The target is a DUF6538 domain-containing protein from Enterobacteriaceae.

Target sequence: MRYKPNQYLICDSYGNYYLRITLPVYMQPFFEGKRTFVRSLHTSNLRVARRKRDQIADEYHCLRESVAPVNSTIENTLELFEPPRKS

Starting minibinder: HKEMTPEEKDREFMYRFFRILFRFPKDVKRLIRQGKSLSDIMRLYRGYARELDRVMKKYNISPKRQENFKRGLRELLNIIIKKAQ

This is the structural model for those sequences.
């Protein structure tokens, strides 16, 4: 399994599944400075939700790798973009 | 007969925009793996830029936000090309 069973998944009180991703600082400028990305998966079926999550997460990781600084664990070059929050 | 509120339009636009943002790097990397030229990559980029422009007009995105989204797509292209060198 590429992802943990419930990675990036949340469920509301009505049983509806959503995708939630906490964005690293260097991703936030592409999302108008938002710190999280939340999207309804339009399903209450966990197996369907996981399939949809896998598709979106694969694309998200591709984007994340594309914009990540080479030395992100050492130094964050996105400081040059003056992110909305330093947290 | 449905009529979208401004909030619904913005939500739908952001959904369409992030689809562009998520798919574009995948397609660029595919062209690089295939040995395609910079000219081919720029053609792909122009296609995505036209799609973004169409979507922004469809959802009546303000001119200031349009400039920000266009700049975001261009920055993404520049980052990918720089890393591929």
């Amino acid at each position: 399994m590429r992802y943990k069973p419930n990675q990036y998944l949340i469920c509301d009180s009505y049983g509806n599944y959503y995708l939630r991703i906490t964005l690293p600082v260097y991703m936030q400028p592409f999302f108008e400075g938002k710190r999280t990305f939340v999207r309804s998966l339009h399903t209450s079926n966990l197996r369907v939700a996981r399939r949809k999550r896998d598709q979106i997460a694969d694309e998200y990781h591709c984007l994340r790798e594309s914009v990540a600084p080479v030395n992100s664990t050492i130094e964050n070059t996105l400081e040059l973009f003056e992110p909305p929050r330093k947290s | 007969h449905k009529e979208m509120t401004p909030e619904e339009k913005d939500r739908e636009f952001m959904y369409r925009f992030f689809r562009i943002l998520f798919r574009f790097p995948k397609d660029v990397k595919r062209l690089i793996r295939q040995g395609k030229s910079l000219s081919d990559i720029m053609r792909l980029y122009r296609g995505y830029a036209r799609e973004l422009d169409r979507v922004m007009k469809k959802y009546n995105i303000s001119p200031k936000r349009q400039e920000n989204f266009k700049r975001g797509l261009r920055e993404l292209l520049n980052i990918i090309i720089k890393k591929a060198q």

Every structure and outcome here is a model's prediction, and none has been checked by experiment.

## Round 1

How does F18S+P25Y+L76Y look for binding? Very poor: predicted binding falls far below that of the template, the best design so far. In the template, binder F18 lies against target F37 and R39, while binder P25 and L76 meet target L63. The variant has no reliable placement, perhaps because serine leaves a gap and the tyrosines crowd L63.

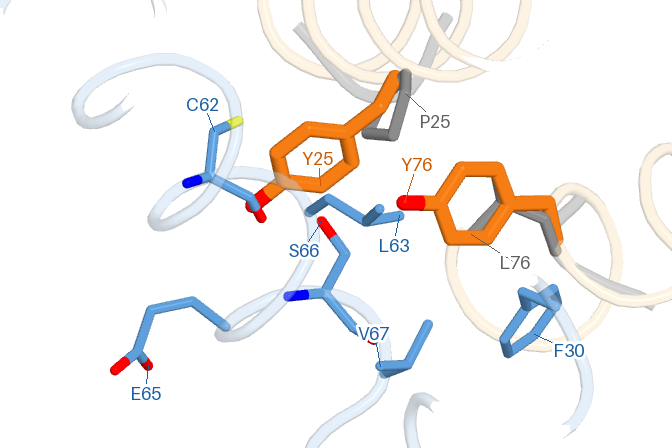
L76Y and P25Y overlaid on the template's pose near target F30, L63 and S66, with old side chains gray, new ones orange and target residues blue. These views use one predicted model apiece and draw its polar contacts as dashes; a bond that most other predictions lack is treated as absent in the text.

## Round 2

Is F18E+F22A+K83L harmful or helpful to the complex? Very harmful, the model predicts, and it cannot place the variant reliably. Binder F22 normally nestles among target F31, F37, E59, Y60 and L63, a largely hydrophobic patch that alanine would leave underfilled. Glutamate at 18 trades a ring for a charge, and leucine at 83 has no side-chain hydrogen bonds to offer.

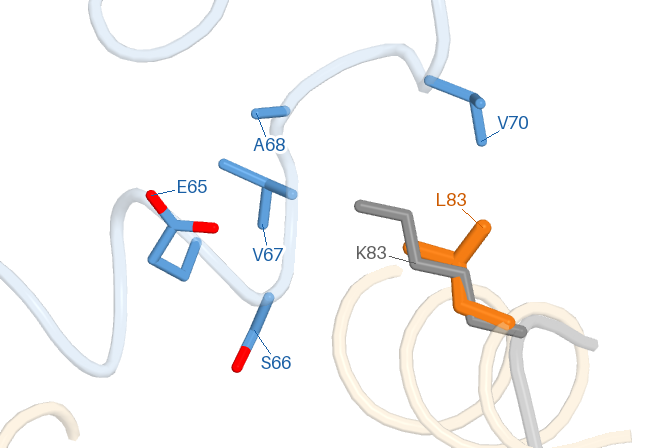
K83L overlaid on the template's pose near target E65, S66 and A68.

## Round 3

Does M14Y+Y15I+F18N weaken the interaction? Yes, severely in the prediction, leaving the binding mode uncertain. In the binder's first helix, M14 only grazes target E32, but Y15 and F18 both lean on target R39, with Y15 also hydrogen-bonding to it. Losing both rings plausibly outweighs anything a tyrosine at 14 adds.

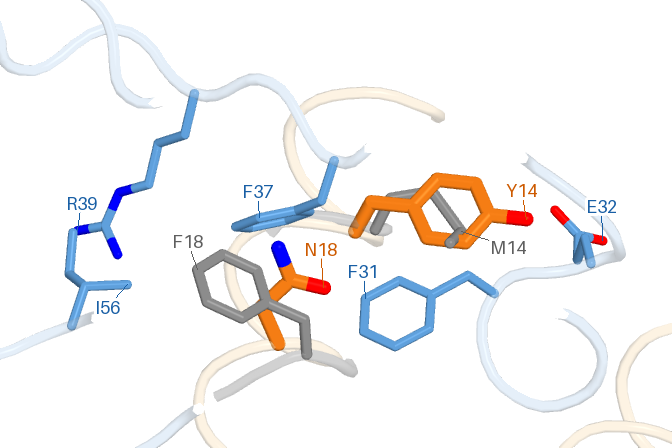
F18N and M14Y overlaid on the template's pose near target F31, E32 and F37.

## Round 4

Would F18N+F22V+R65Y make the binder better? Probably not; it looks far worse, with no dependable docking. Both phenylalanines give way to smaller side chains, and tyrosine cannot reproduce the salt bridge from binder R65 to target E32. Any of these losses could matter.

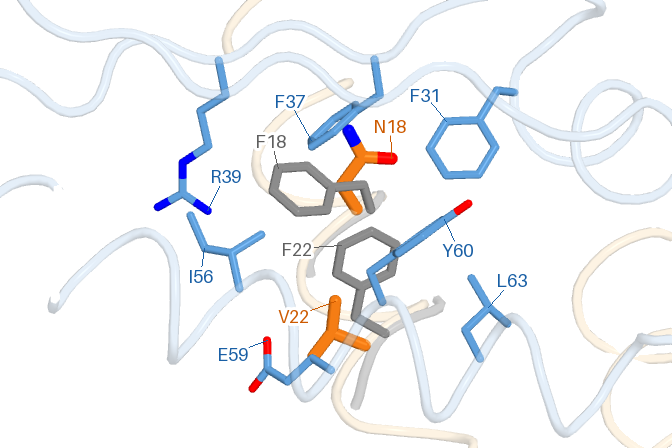
F22V and F18N overlaid on the template's pose near target F31, F37 and Y60.

## Round 5

How does F18V+F69P+K83E look for binding? Very poor: modelled binding deteriorates sharply, and no clear pose emerges. Binder F69 rests on target E32, and a proline there may distort the third helix. Glutamate at 83 cannot donate hydrogen bonds as lysine does, and valine at 18 offers less packing surface.

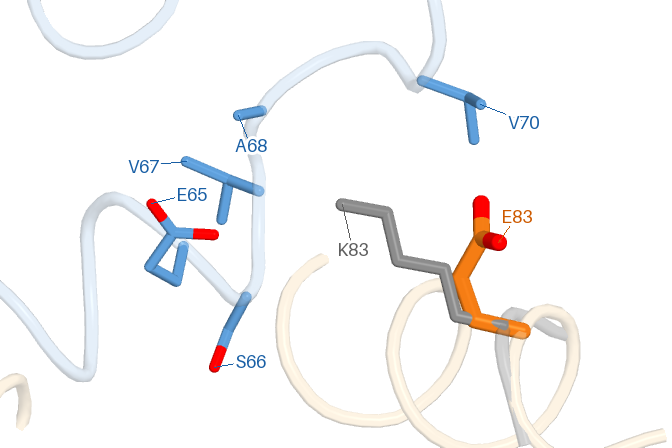
K83E overlaid on the template's pose near target E65, S66 and A68.

## Round 6

Is F22A+R23Y+L76M harmful or helpful? It is predicted to be very harmful, with the complex left ill-defined. Binder R23 hardly reaches target E59, and methionine keeps the hydrophobic character of binder L76. The lost ring at 22 is therefore the likeliest cause, though it is not tested alone.

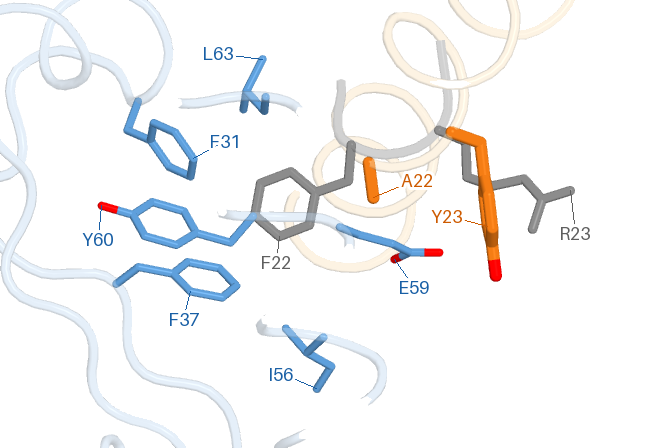
F22A and R23Y overlaid on the template's pose near target F31, E59 and L63.

## Round 7

Does K83H weaken the interaction? Yes, predicted binding declines, and the placement becomes unreliable. Binder K83, late in the third helix, lies against target S66 and hydrogen-bonds to the backbone of target E65, S66 and A68. Lysine's long reach and positive tip suit backbone carbonyls. Histidine, like the leucine and glutamate tried earlier, presumably cannot match that combination.

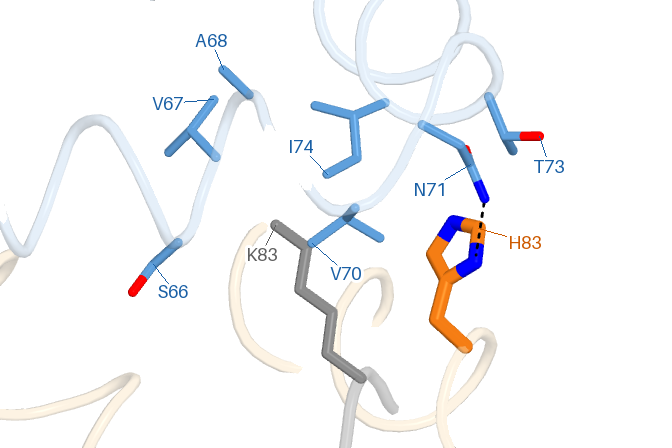
K83H near target S66, V67 and A68.

## Round 8

Would Y15F make the binder better? Probably, yes: predicted binding improves, and this becomes the template. Dropping the hydroxyl costs the hydrogen bond to target R39, but the ring stays against that residue. Binder E12 gains a salt bridge to R39, possibly a better partner for its charge, and binder F17 meets target F31. Meanwhile binder L21, F22 and I80 lose contact with target L63, F37 and S66, respectively.

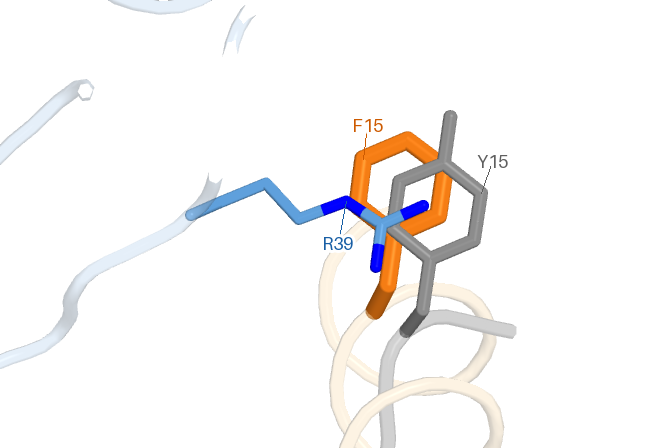
Y15F beside target R39.

## Round 9

How does L21A+F22Y+F69M look for binding? Very poor: computed binding drops steeply, without a trustworthy pose. Binder L21 covers target F30 and F31, which alanine would struggle to reach. Binder F22 now sits among target I56, E59, Y60 and L63, where an added hydroxyl may fit badly. Methionine also removes the ring resting on target E32.

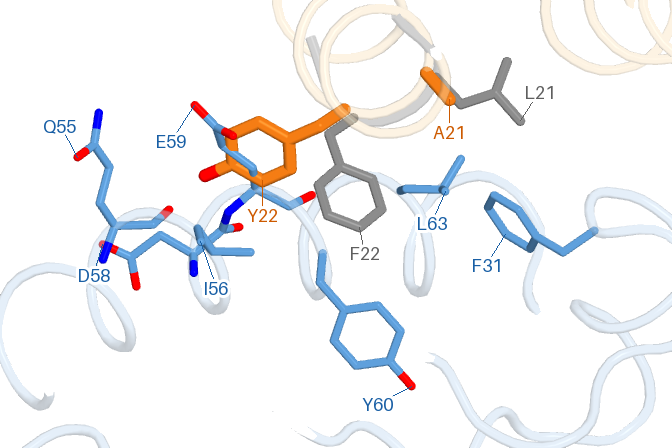
F22Y and L21A overlaid on the template's pose near target F31, I56 and Y60.

## Round 10

Is F22V+G47N+G72L harmful or helpful? Very harmful in the model, which finds no convincing arrangement. Valine probably underfills the site of binder F22. Binder G47, in the second helix, has no lasting target contact, while binder G72 just brushes target F30 and may lack room for leucine.

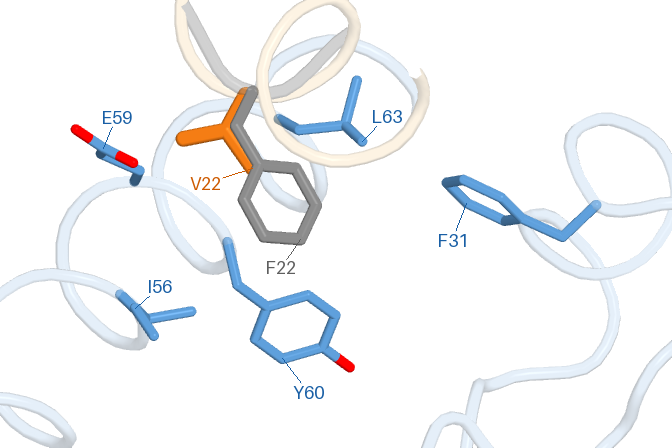
F22V overlaid on the template's pose near target I56, Y60 and L63.

## Round 11

Does F15Y+F18D+R65D weaken the interaction? Yes, the predicted loss is large and the docking uncertain. Besides undoing round 8, it puts a charge where binder F18 meets target F31 and F37. Aspartate at 65 would also be expected to repel target E32, the arginine's salt-bridge partner.

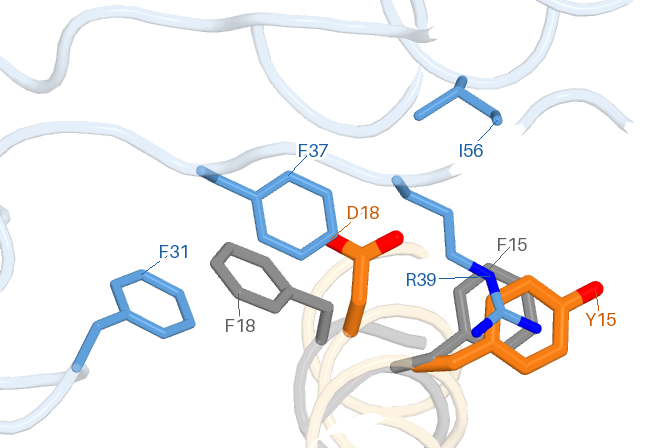
F18D and F15Y overlaid on the template's pose near target F31, F37 and R39.

## Round 12

Would F18Y+F22Y+L76Y make the binder better? Probably not; it looks much worse and cannot be placed with confidence. Binder positions 18 and 22 stay aromatic, but their hydroxyls may be costly to bury against the target's hydrophobic patch. Tyrosine at 76 could also crowd target L63.

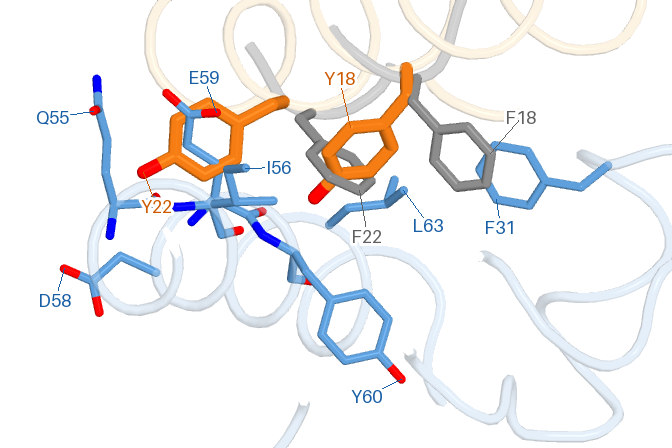
F18Y and F22Y overlaid on the template's pose near target F31, I56 and Y60.

## Round 13

How does F22V+F69A+I79L look for binding? Very poor: modelled binding falls sharply, with no settled pose. Swapping binder I79 for leucine beside target V67 is chemically mild. Removing the rings that meet target Y60 and E32 seems the more likely cause.

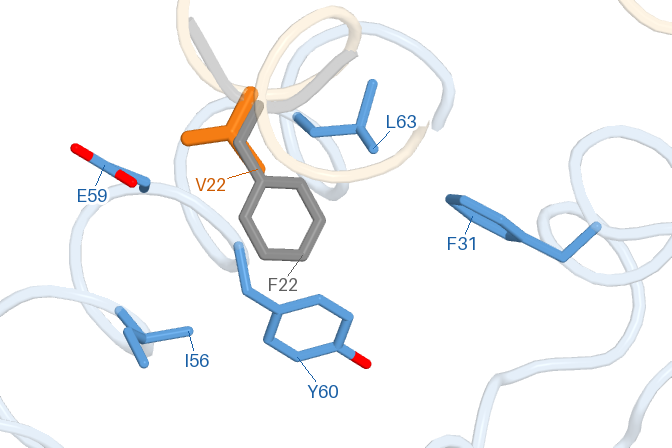
F22V overlaid on the template's pose near target I56, E59 and Y60.

## Round 14

Is F18W+F69W+I79A harmful or helpful? Very harmful, by prediction, and the binding mode is again unclear. The tryptophans may be too bulky where the binder's phenylalanines meet target F31, F37 and E32, while alanine probably falls short of target V67.

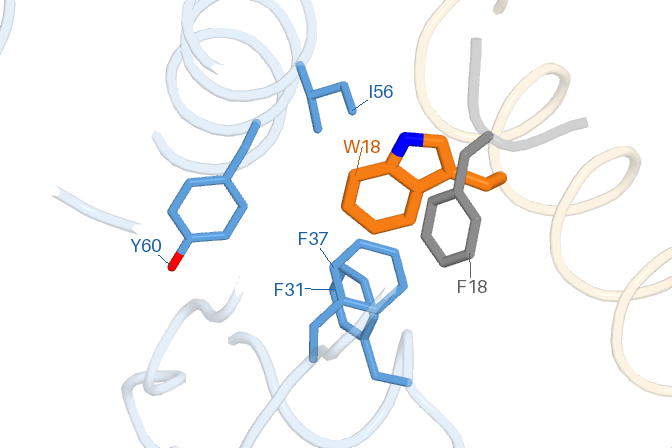
F18W near target F31, F37 and I56.

## Round 15

Does N68I+G72A+E75L weaken the interaction? No, it is predicted to tighten greatly, and the variant becomes the template. These third-helix positions previously made little or no target contact. Now binder I68 lies against target E32, A72 against target F30, and L75 against target P29 and F30. Nonpolar cover for this patch plausibly explains the gain, and alanine also favors a helix more than glycine does, but the substitutions share the credit.

The first helix's contacts shift too. Binder F18, L21 and K26 pick up target R39, L63 and C62, respectively. Binder E12 and F15 let go of R39, and F17 of target F31.

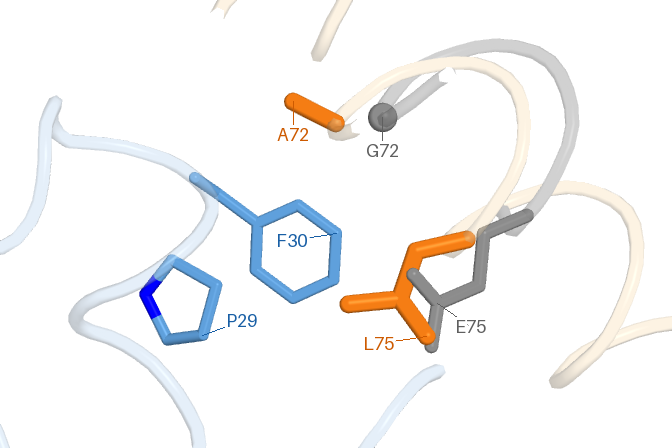
E75L and G72A beside target P29 and F30.

## Round 16

Would P25A+D53E+N78D make the binder better? Probably, yes; predicted binding improves, and all three substitutions are carried forward. Binder A25 only skims target L63 and S66, as the proline did, and positions 53 and 78 remain without steady contacts. Direct contacts thus do not explain the gain, though removing a proline may steady the first helix.

Elsewhere, binder E12 regains its salt bridge to target R39 and hydrogen-bonds to target H42, and binder M14 meets target F31. Binder F18, F22 and L75 lose target R39, L63 and P29, respectively.

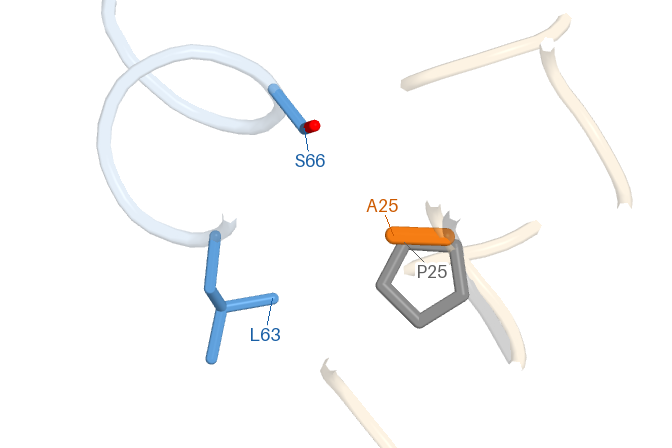
P25A beside target L63 and S66.

## Round 17

How does K29N+L76V+I79K look for binding? Very poor: predicted binding deteriorates greatly, and no reliable pose remains. Asparagine may be too short to keep binder K29's hydrogen bond to target S66, and valine may not reach target L63. Lysine brings a charge to where binder I79 covers hydrophobic target F30 and V67.

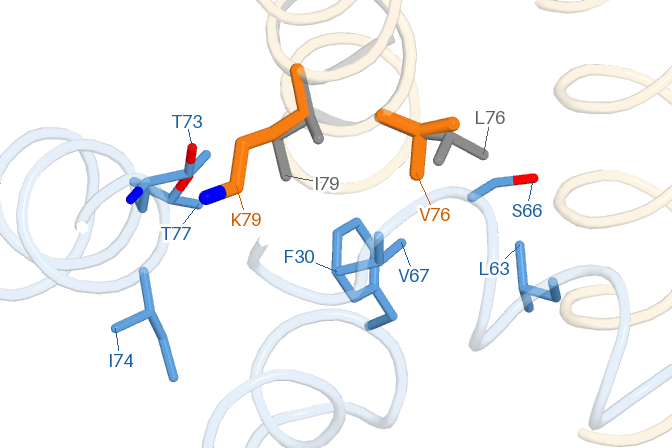
I79K and L76V overlaid on the template's pose near target F30, L63 and V67.

## What the target wants

The best design is the round 16 template, carrying Y15F+P25A+D53E+N68I+G72A+E75L+N78D. It has a confidently modelled interface and is predicted to bind far better than the start.

Final sequence: HKEMTPEEKDREFMFRFFRILFRFAKDVKRLIRQGKSLSDIMRLYRGYARELERVMKKYNISPKRQEIFKRALRLLLDIIIKKAQ

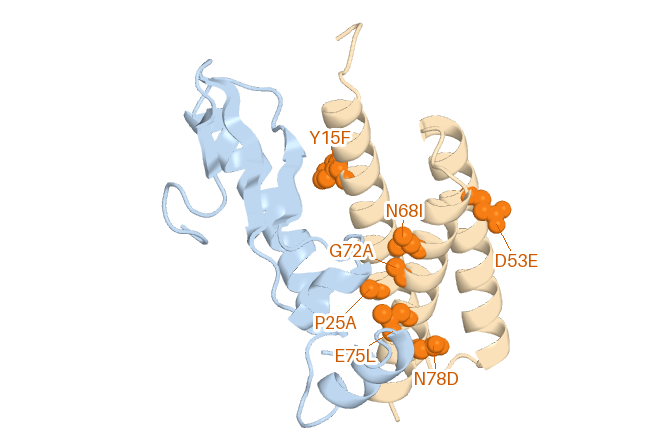
The final complex, with the target pale blue, the binder pale orange and side chains that differ from the start as orange spheres.

The predictions favor phenylalanine at binder positions 18 and 22. In the final model, F18 sits among target F31, F37, I56, E59, Y60 and L63, with F22 against target E59 and C62. Every variant altering either fares far worse, although always with other substitutions present. At binder position 15, beside target R39 and I56, phenylalanine is preferred to tyrosine.

Around this core, the models favor nonpolar binder residues: L21, A72, L75 and I79 over target F30, L76 on target L63, and I68 and F69 along target E32. At the edges they retain complementary charges, pairing binder E12, R19 and R65 with target R39, E59 and E32, respectively. Binder K29 hydrogen-bonds to target S66, and K83, whose value is tested in isolation, to the nearby backbone.

The predictions argue against shrinking, enlarging or adding polarity to the central phenylalanines, putting charge on the hydrophobic patch, or giving up K83. They favor keeping that core while extending nonpolar contact toward target F30.